A methionine on a helix of the DUF1330 domain-containing protein from Eudoraea lies at the heart of this target site, which also takes in a neighbouring strand and loop. An 88-residue minibinder faces it with its first and third helices. All structures and outcomes here are computed, so they reflect predictions rather than measured affinities.

Target sequence: MINKSFMEVNKEHLQALAELPEDQELLMLNLLRYKDRVEETGLTGETAYKQYMMAASPFFEKVDAEIVFFGSPELMLIGPEDQELWDDILLVKYRNAGEFFKMTQAKGYPSELREQSLQDSRLIYCKPHIK

Starting binder: NDPNSLTARLGRFFAKAFAALAKKVIAEAKKSKHAKDPETQELIKKLEALIKILEAYDKNDESQKEAYHSARIALSENLTKLLRKLRQ

Here is the predicted structure of the unmutated complex.
Amino acid sequence: MINKSFMEVNKEHLQALAELPEDQELLMLNLLRYKDRVEETGLTGETAYKQYMMAASPFFEKVDAEIVFFGSPELMLIGPEDQELWDDILLVKYRNAGEFFKMTQAKGYPSELREQSLQDSRLIYCKPHIK
Amino acid sequence: NDPNSLTARLGRFFAKAFAALAKKVIAEAKKSKHAKDPETQELIKKLEALIKILEAYDKNDESQKEAYHSARIALSENLTKLLRKLRQ
């Protein structure tokens, strides 16, 4: 089932994220599928996402967070190829949900650049098994 | 903040890639039908100044950090404006 609302924030889950304990580490899994082209600028989606990351990095550096992994899935060893082989995977660790909100709610945060670059995406809170 | 973290290194890598892209777009703008438009000339001037800031950045000099971060944002904004202009 394909629905554009899959890229919109789930408000109930956002509330649940906000209620996590301050000592709960937050791992955010980004699954990214880039547009072929951003119509406004002629940039590829991949390049536009790099533009977003460059513009966002000053905000990211002001919070307690780190990029744990950024890489491109290349081979689907098990699973459906074209349906689940994302262009990039980005895993970011925040000290807690408060740090994530502090970054994304900061004045001037370039959320529009992110949205413009993506044909499809997922943003998934992952709870680590080991602290 | 650790200037050698994966996060910091990726940020600098992307900023450098975008400075290089901006140089290419400037060259295209100078050859375009928009080359003598005052707005185009002003965007080129702004981008050239921003590229110098990004390329001169010393990751070990904390006094540069605010100007560098501002230059990243401004580069994004002004490069987008120039790209939109060239598509007219």

Each mutant is compared with the parent sequence, meaning the best design so far.

Problem: Binder Thr7, in the first helix, rests against target Phe60 and Ile67 and hydrogen-bonds to the Ile67 backbone. Binder Arg84, in the third, touches target Glu40. What do Thr7Val and Arg84Asp do together?

Solution: The predicted effect is strongly negative, and no reliable complex emerges. Valine cannot make threonine's hydrogen bond, and aspartate may repel Glu40, so either substitution could be responsible.

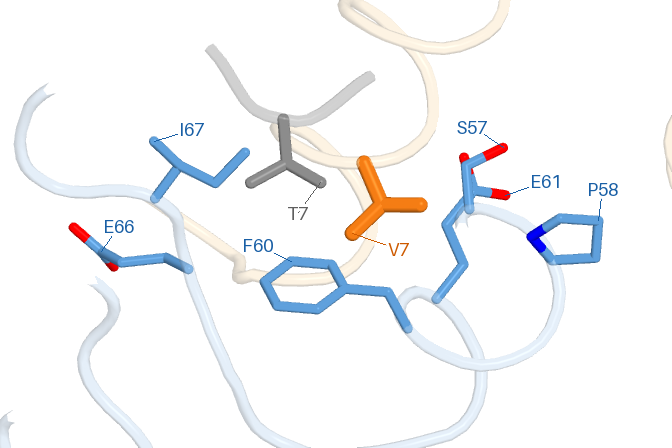
Thr7Val overlaid on the parent's pose near target Phe60 and Ile67, with the old side chain gray, the new one orange and target residues blue. These views use one predicted model apiece and draw its polar contacts as dashes; the discussion ignores those that don't recur across predictions.

Problem: Binder Leu10 lies against target Ile67 and Phe70, while binder Arg87 touches target Thr41 and Gly42 and hydrogen-bonds to the Glu39 backbone. How does Leu10Gln with Arg87Leu fare?

Solution: This mutant has a large negative predicted effect and cannot be placed confidently. It puts a polar group on a hydrophobic patch and removes a hydrogen-bond donor, both plausible causes.

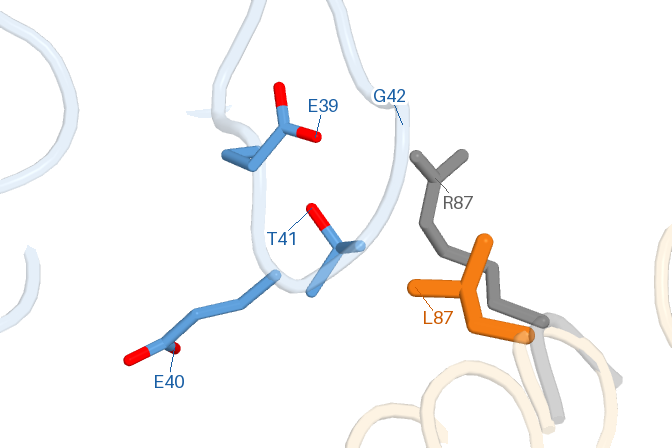
Arg87Leu overlaid on the parent's pose, with target Glu39, Thr41 and Gly42.

Problem: Binder Leu83 meets Thr41 and Leu43 in the target's loop. What follows from Leu83Phe?

Solution: The prediction is sharply negative, with no dependable binding geometry. Both residues are hydrophobic, so the ring's size or shape is the likely difficulty.

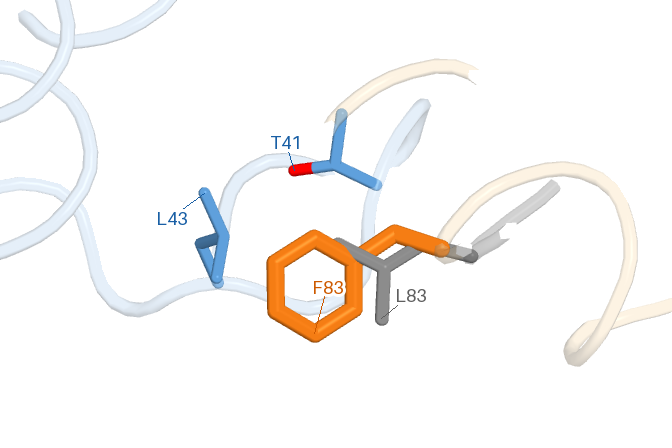
Leu83Phe beside target Thr41 and Leu43.

Problem: Binder Arg72 contacts target Met54 and Pro58 and hydrogen-bonds to Ser57. What if Arg72Tyr is combined with Leu83Pro, at the position facing target Thr41 and Leu43?

Solution: Together they have a strongly negative predicted effect, leaving the binder's placement uncertain. Proline probably distorts the third helix, although the rigid tyrosine ring might also fit poorly.

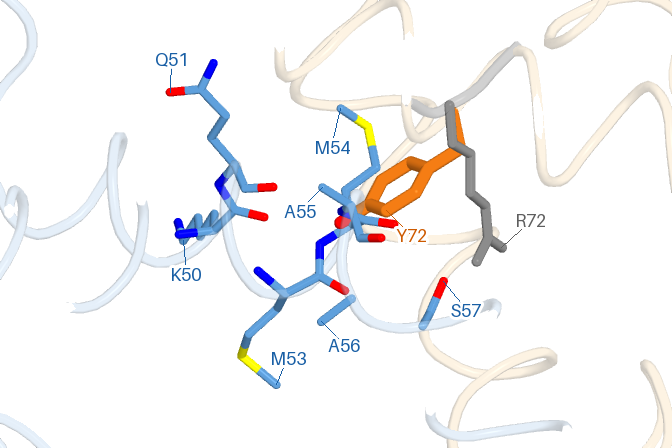
Arg72Tyr overlaid on the parent's pose near target Met54 and Ser57.

Problem: Binder Thr7 pairs a hydrogen bond to the target Ile67 backbone with contacts to Phe60 and Ile67. What does Thr7Asp do alone?

Solution: Its predicted effect is heavily negative, and no convincing complex forms. Charged aspartate probably dislikes these nonpolar neighbours and, like valine, lacks threonine's hydroxyl.

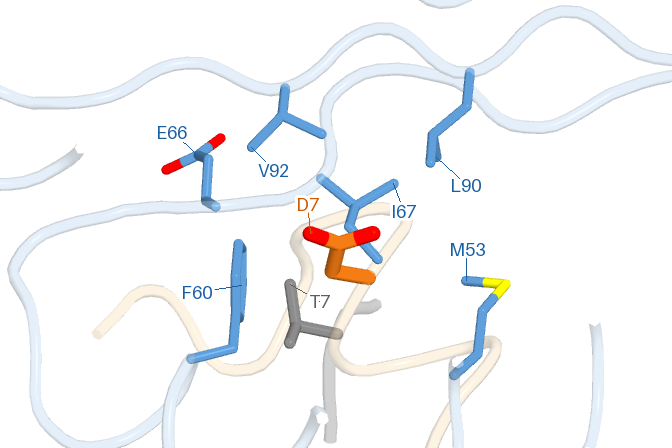
Thr7Asp overlaid on the parent's pose near target Phe60, Glu66 and Ile67.

Problem: Binder Phe14 bridges Lys50 and Met53 on the target's helix and Phe70 on its strand. How does Phe14Gln compare?

Solution: A large negative effect is predicted, with no trustworthy arrangement of the chains. A polar amide is probably a poor replacement for a broad hydrophobic ring here.

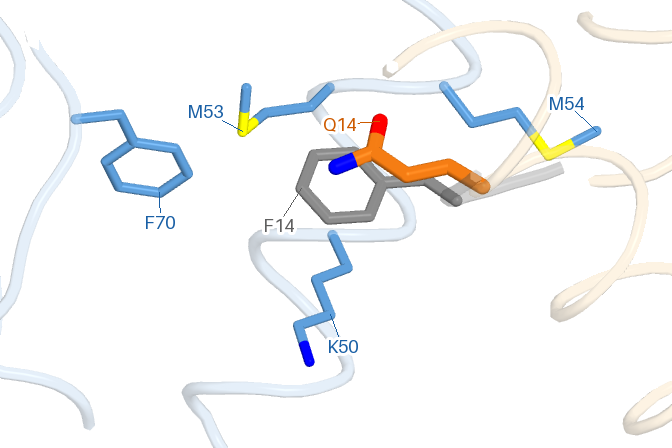
Phe14Gln among target Lys50, Met53, Met54 and Phe70.

Problem: Binder Ile73, in the third helix, leans on target Phe59. What comes of Ile73Met?

Solution: The predicted effect is neutral, so the parent sequence stays. Methionine keeps Phe59 and adds target Pro58, but binder Arg72 loses Pro58 and binder Ala15 loses target Met54. These changes may cancel.

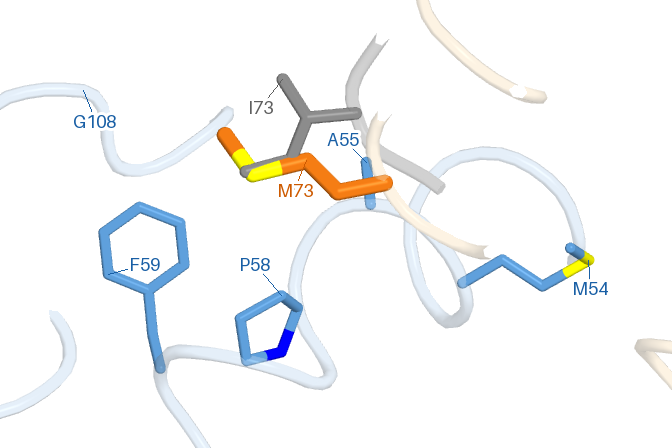
Ile73Met beside target Pro58 and Phe59.

Problem: Binder Ala8, in the first helix, only grazes target Glu61. What happens with Ala8Lys?

Solution: The effect is predicted to be strongly negative, and the binder finds no clear placement. Lysine might have been expected to attract the glutamate, and the contacts do not explain the result.

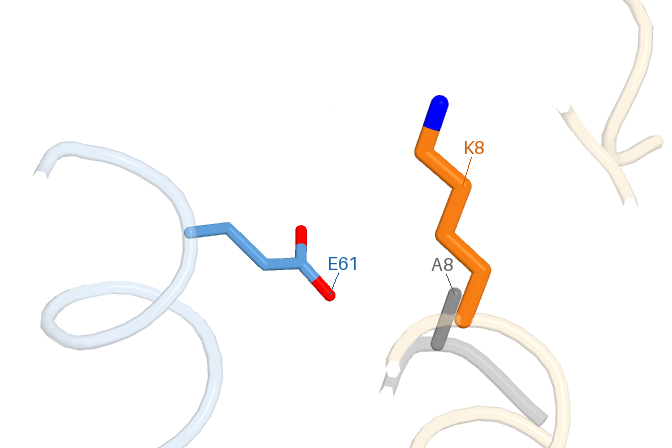
Ala8Lys overlaid on the parent's pose near target Glu61.

Problem: Binder Phe18 covers target Thr47, Lys50, Gln51 and Met54. Binder His69 touches target Pro58 and hydrogen-bonds to Glu61. What is the effect of Phe18Tyr with His69Met?

Solution: The pair is neutral in the prediction and is not kept. Tyr18 loses Lys50, and Met69 merely brushes target Ser57 and Glu61. Binder Thr7, Ala15 and Arg72 also lose some packing. Why these losses cost so little is unclear.

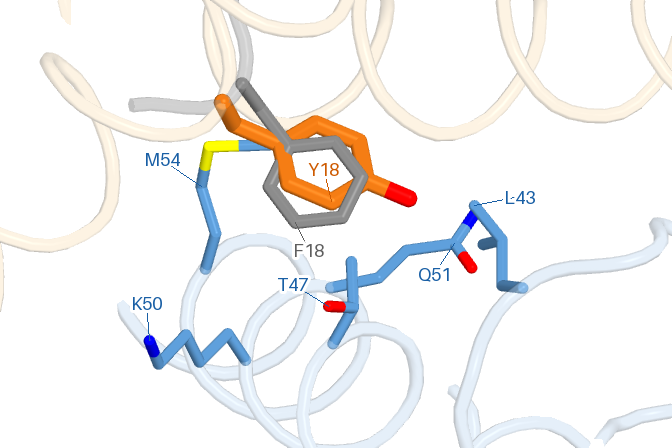
Phe18Tyr among target Thr47, Lys50, Gln51 and Met54.

Problem: Binder Ala49 sits in the second helix, without lasting target contact. Does Ala49Pro matter?

Solution: Yes, the predicted effect is very negative, with no reliable complex. Proline lacks the backbone hydrogen that a helix needs, so it may disturb the fold supporting the interface.

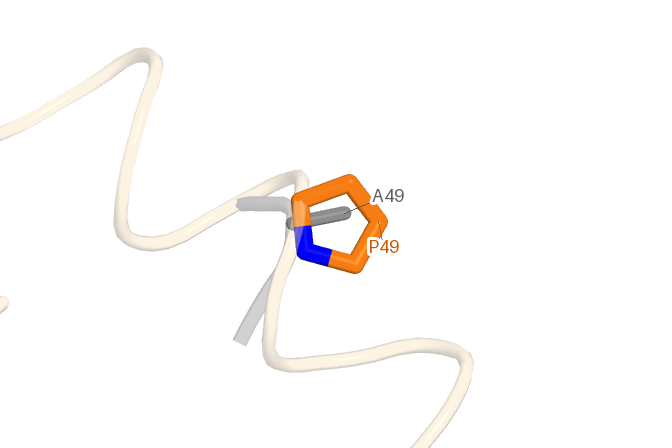
Ala49Pro overlaid on the parent's pose, with no target residue near enough to draw.

Problem: Binder Arg72 lies across target Met54 and Pro58 while hydrogen-bonding to Ser57. How does Arg72Met fare?

Solution: The predicted effect is strongly positive, and this mutant becomes the parent sequence. Met72 gives up the hydrogen bond but keeps both packing partners, and binder Phe14 now reaches target Met54. A flexible, uncharged chain probably suits this nonpolar surface better than arginine does.

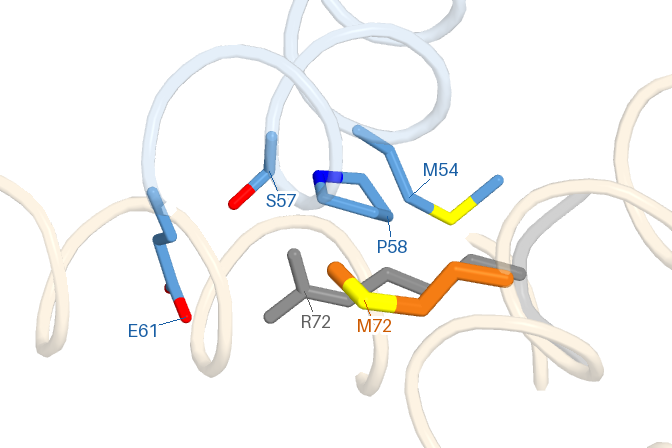
Arg72Met beside target Met54, Ser57 and Pro58.

Problem: In the new parent sequence, binder Leu83 still nestles against target Thr41 and Leu43. What does Leu83Tyr bring?

Solution: It brings a large negative predicted effect and an uncertain binding geometry. Taken with the phenylalanine mutant, this suggests that the loop accommodates aromatic rings poorly.

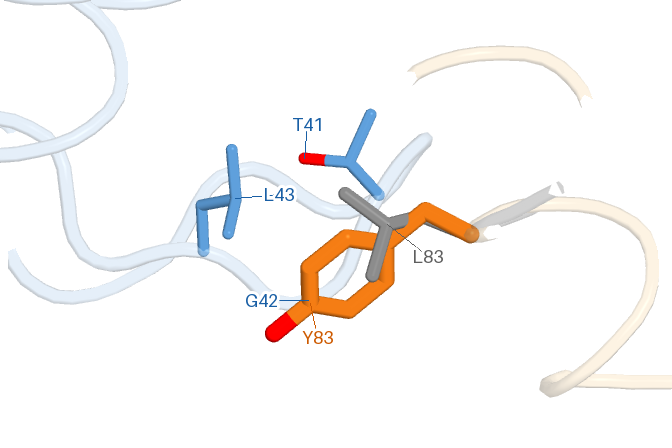
Leu83Tyr beside target Thr41, Gly42 and Leu43.

Problem: Binder Lys65, in the third helix, makes glancing contact with target Glu61. What follows from Lys65Gly?

Solution: The predicted effect is negative. Gly65 has no persistent target contact, and the cost may come from lost charge attraction or from glycine loosening the helix.

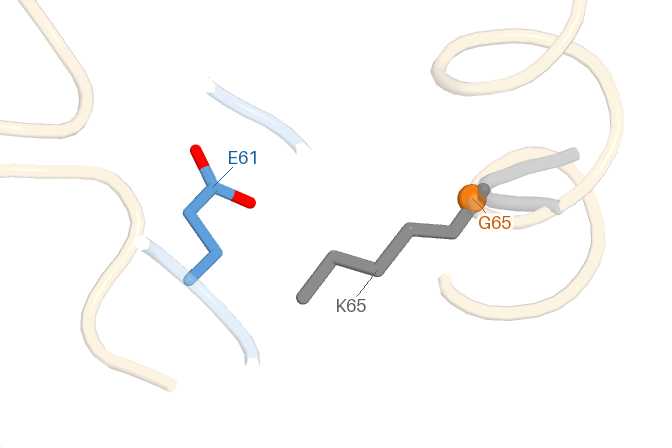
Lys65Gly near target Glu61.

Problem: Binder Ala17, in the first helix, has no regular partner on the target. What does Ala17Glu do?

Solution: A positive effect is predicted, and the substitution joins Met72 in the parent sequence. Glu17 forms a salt bridge with target Lys50. The longer, acidic chain probably helps by reaching a charge that alanine cannot engage.

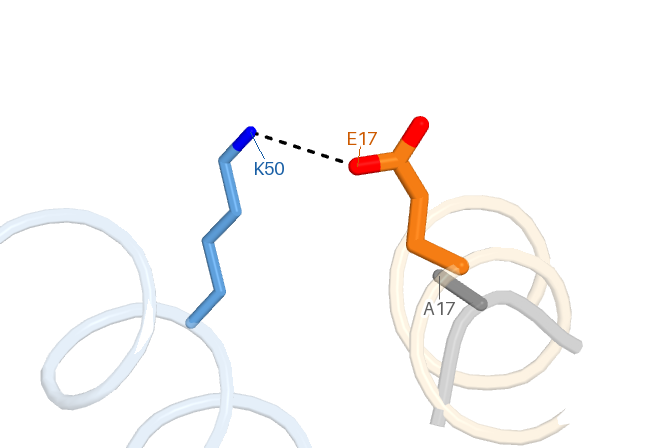
Ala17Glu beside target Lys50.

Problem: Binder Phe14 now contacts target Lys50, Met53, Met54 and Phe70. How does Phe14Asp compare?

Solution: The prediction is strongly negative. Asp14 only skims the two methionines and loses Lys50 and Phe70. As with glutamine, the likely cause is a smaller, polar group where hydrophobic bulk is needed.

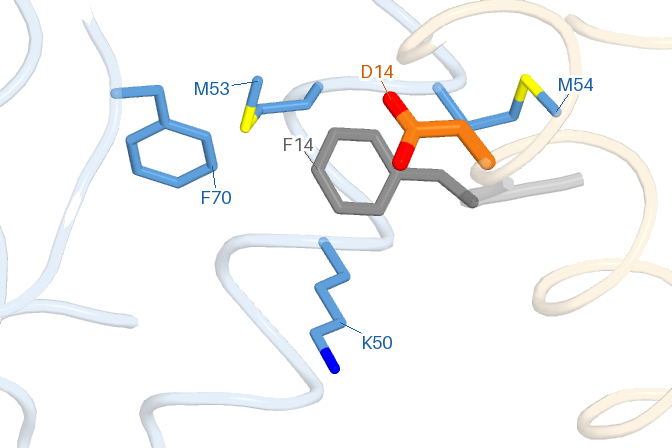
Phe14Asp among target Lys50, Met53, Met54 and Phe70.

Problem: Binder Phe18 still spans target Thr47, Lys50, Gln51 and Met54. What does Phe18Tyr do alone in the current parent sequence?

Solution: Here its predicted effect is sharply negative. Tyr18 keeps Gln51 and Met54 and hydrogen-bonds to Gln51, but leaves Thr47 and Lys50, while binder Leu21 gains target Leu43. The hydroxyl may shift the ring unfavorably. The earlier neutral mutant also differs at binder positions 17, 69 and 72, so the cost seems to depend on context.

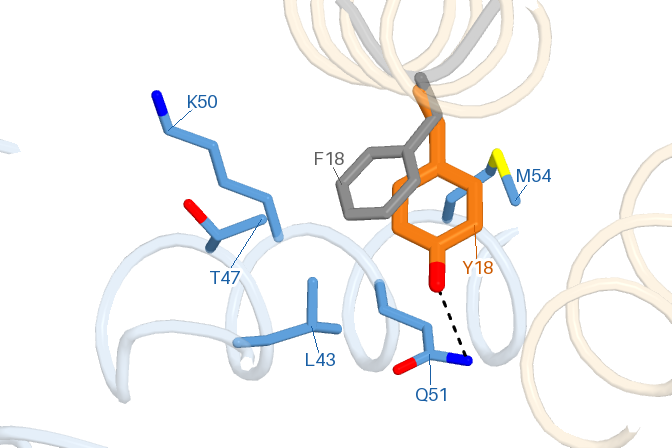
Phe18Tyr with target Leu43, Thr47, Lys50, Gln51 and Met54.

Problem: Binder Asn1, in the loop that begins the chain, lightly brushes target Glu61. What comes of Asn1Phe?

Solution: The predicted effect is negligible, and asparagine stays. Phe1 makes no sustained target contact, perhaps because the chain end is mobile.

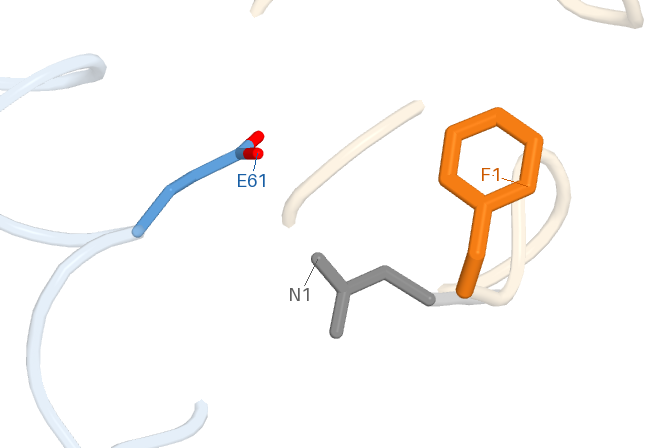
Asn1Phe near target Glu61.

Problem: Binder Met72 rests on target Met54, Ser57 and Pro58, and binder Ser76 hydrogen-bonds to target Gln51. What happens with Met72Ile and Ser76Leu?

Solution: A strongly negative effect is predicted, without a credible complex. Branched isoleucine may not follow the surface as methionine does, and leucine cannot replace serine's hydroxyl. Their separate contributions are unknown.

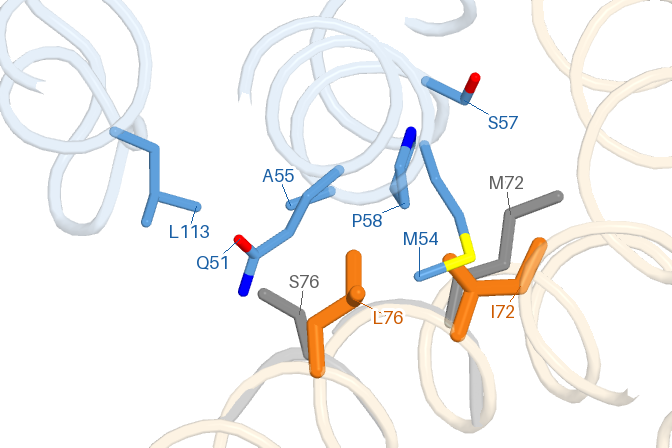
Met72Ile and Ser76Leu overlaid on the parent's pose near target Gln51, Met54, Ser57 and Pro58.

Problem: Binder Phe18 lies along target Thr47, Lys50, Gln51 and Met54, and binder Arg84 now forms a salt bridge with target Glu40. How does Phe18Met with Arg84Lys fare?

Solution: The predicted effect is positive, and both substitutions are kept. Met18 retains all those partners except Thr47, Lys84 preserves the salt bridge, and binder Leu21 reaches target Leu43. Flexible methionine may let the helices settle together, but neither substitution can be credited alone. The Leu21 contact also appears with the unfavorable Phe18Tyr, so it is not a sufficient explanation.

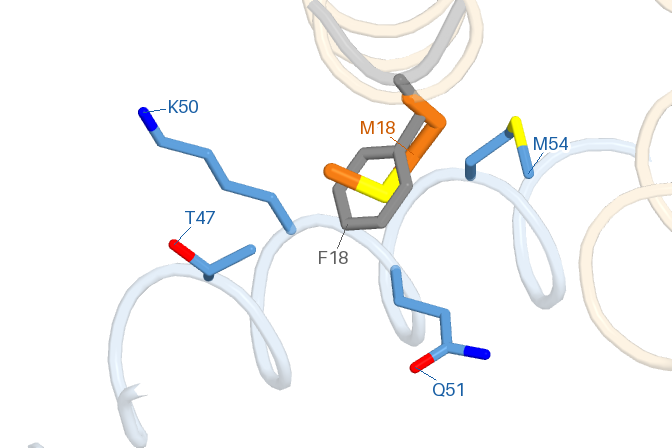
Phe18Met among target Thr47, Lys50, Gln51 and Met54.

The best design overall carries Ala17Glu, Phe18Met, Arg72Met and Arg84Lys. Their combined predicted effect is strongly positive relative to the start, and the interface is modelled with confidence.

Final binder: NDPNSLTARLGRFFAKEMAALAKKVIAEAKKSKHAKDPETQELIKKLEALIKILEAYDKNDESQKEAYHSAMIALSENLTKLLKKLRQ

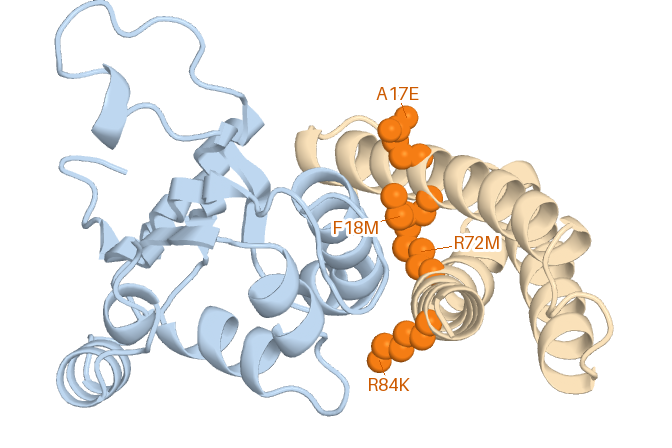
The final complex, with the target pale blue, the binder pale orange and side chains that differ from the start as orange spheres.

The predictions favor a binder that surrounds target Met54 with hydrophobic side chains, especially an aromatic Phe14 and a flexible Met72, accompanied by Ala15, Met18 and Leu75. Binder Leu6, Thr7 and Leu10 cover the target's strand, with threonine bonding to its backbone. Binder position 73 accepts isoleucine or methionine, while position 83 favors leucine over aromatic rings.

Around this core, the favored design matches polar partners: binder Glu17 with target Lys50, binder Ser76 and Thr80 with target Gln51, binder Lys65 and His69 with target Glu61, and binder Lys84 and Arg87 with the target's acidic loop. On the binder, the predictions argue against polar replacements for Phe14, aspartate at 7, lysine at 8, tyrosine as a lone change at 18, and proline or glycine at the helical positions tried.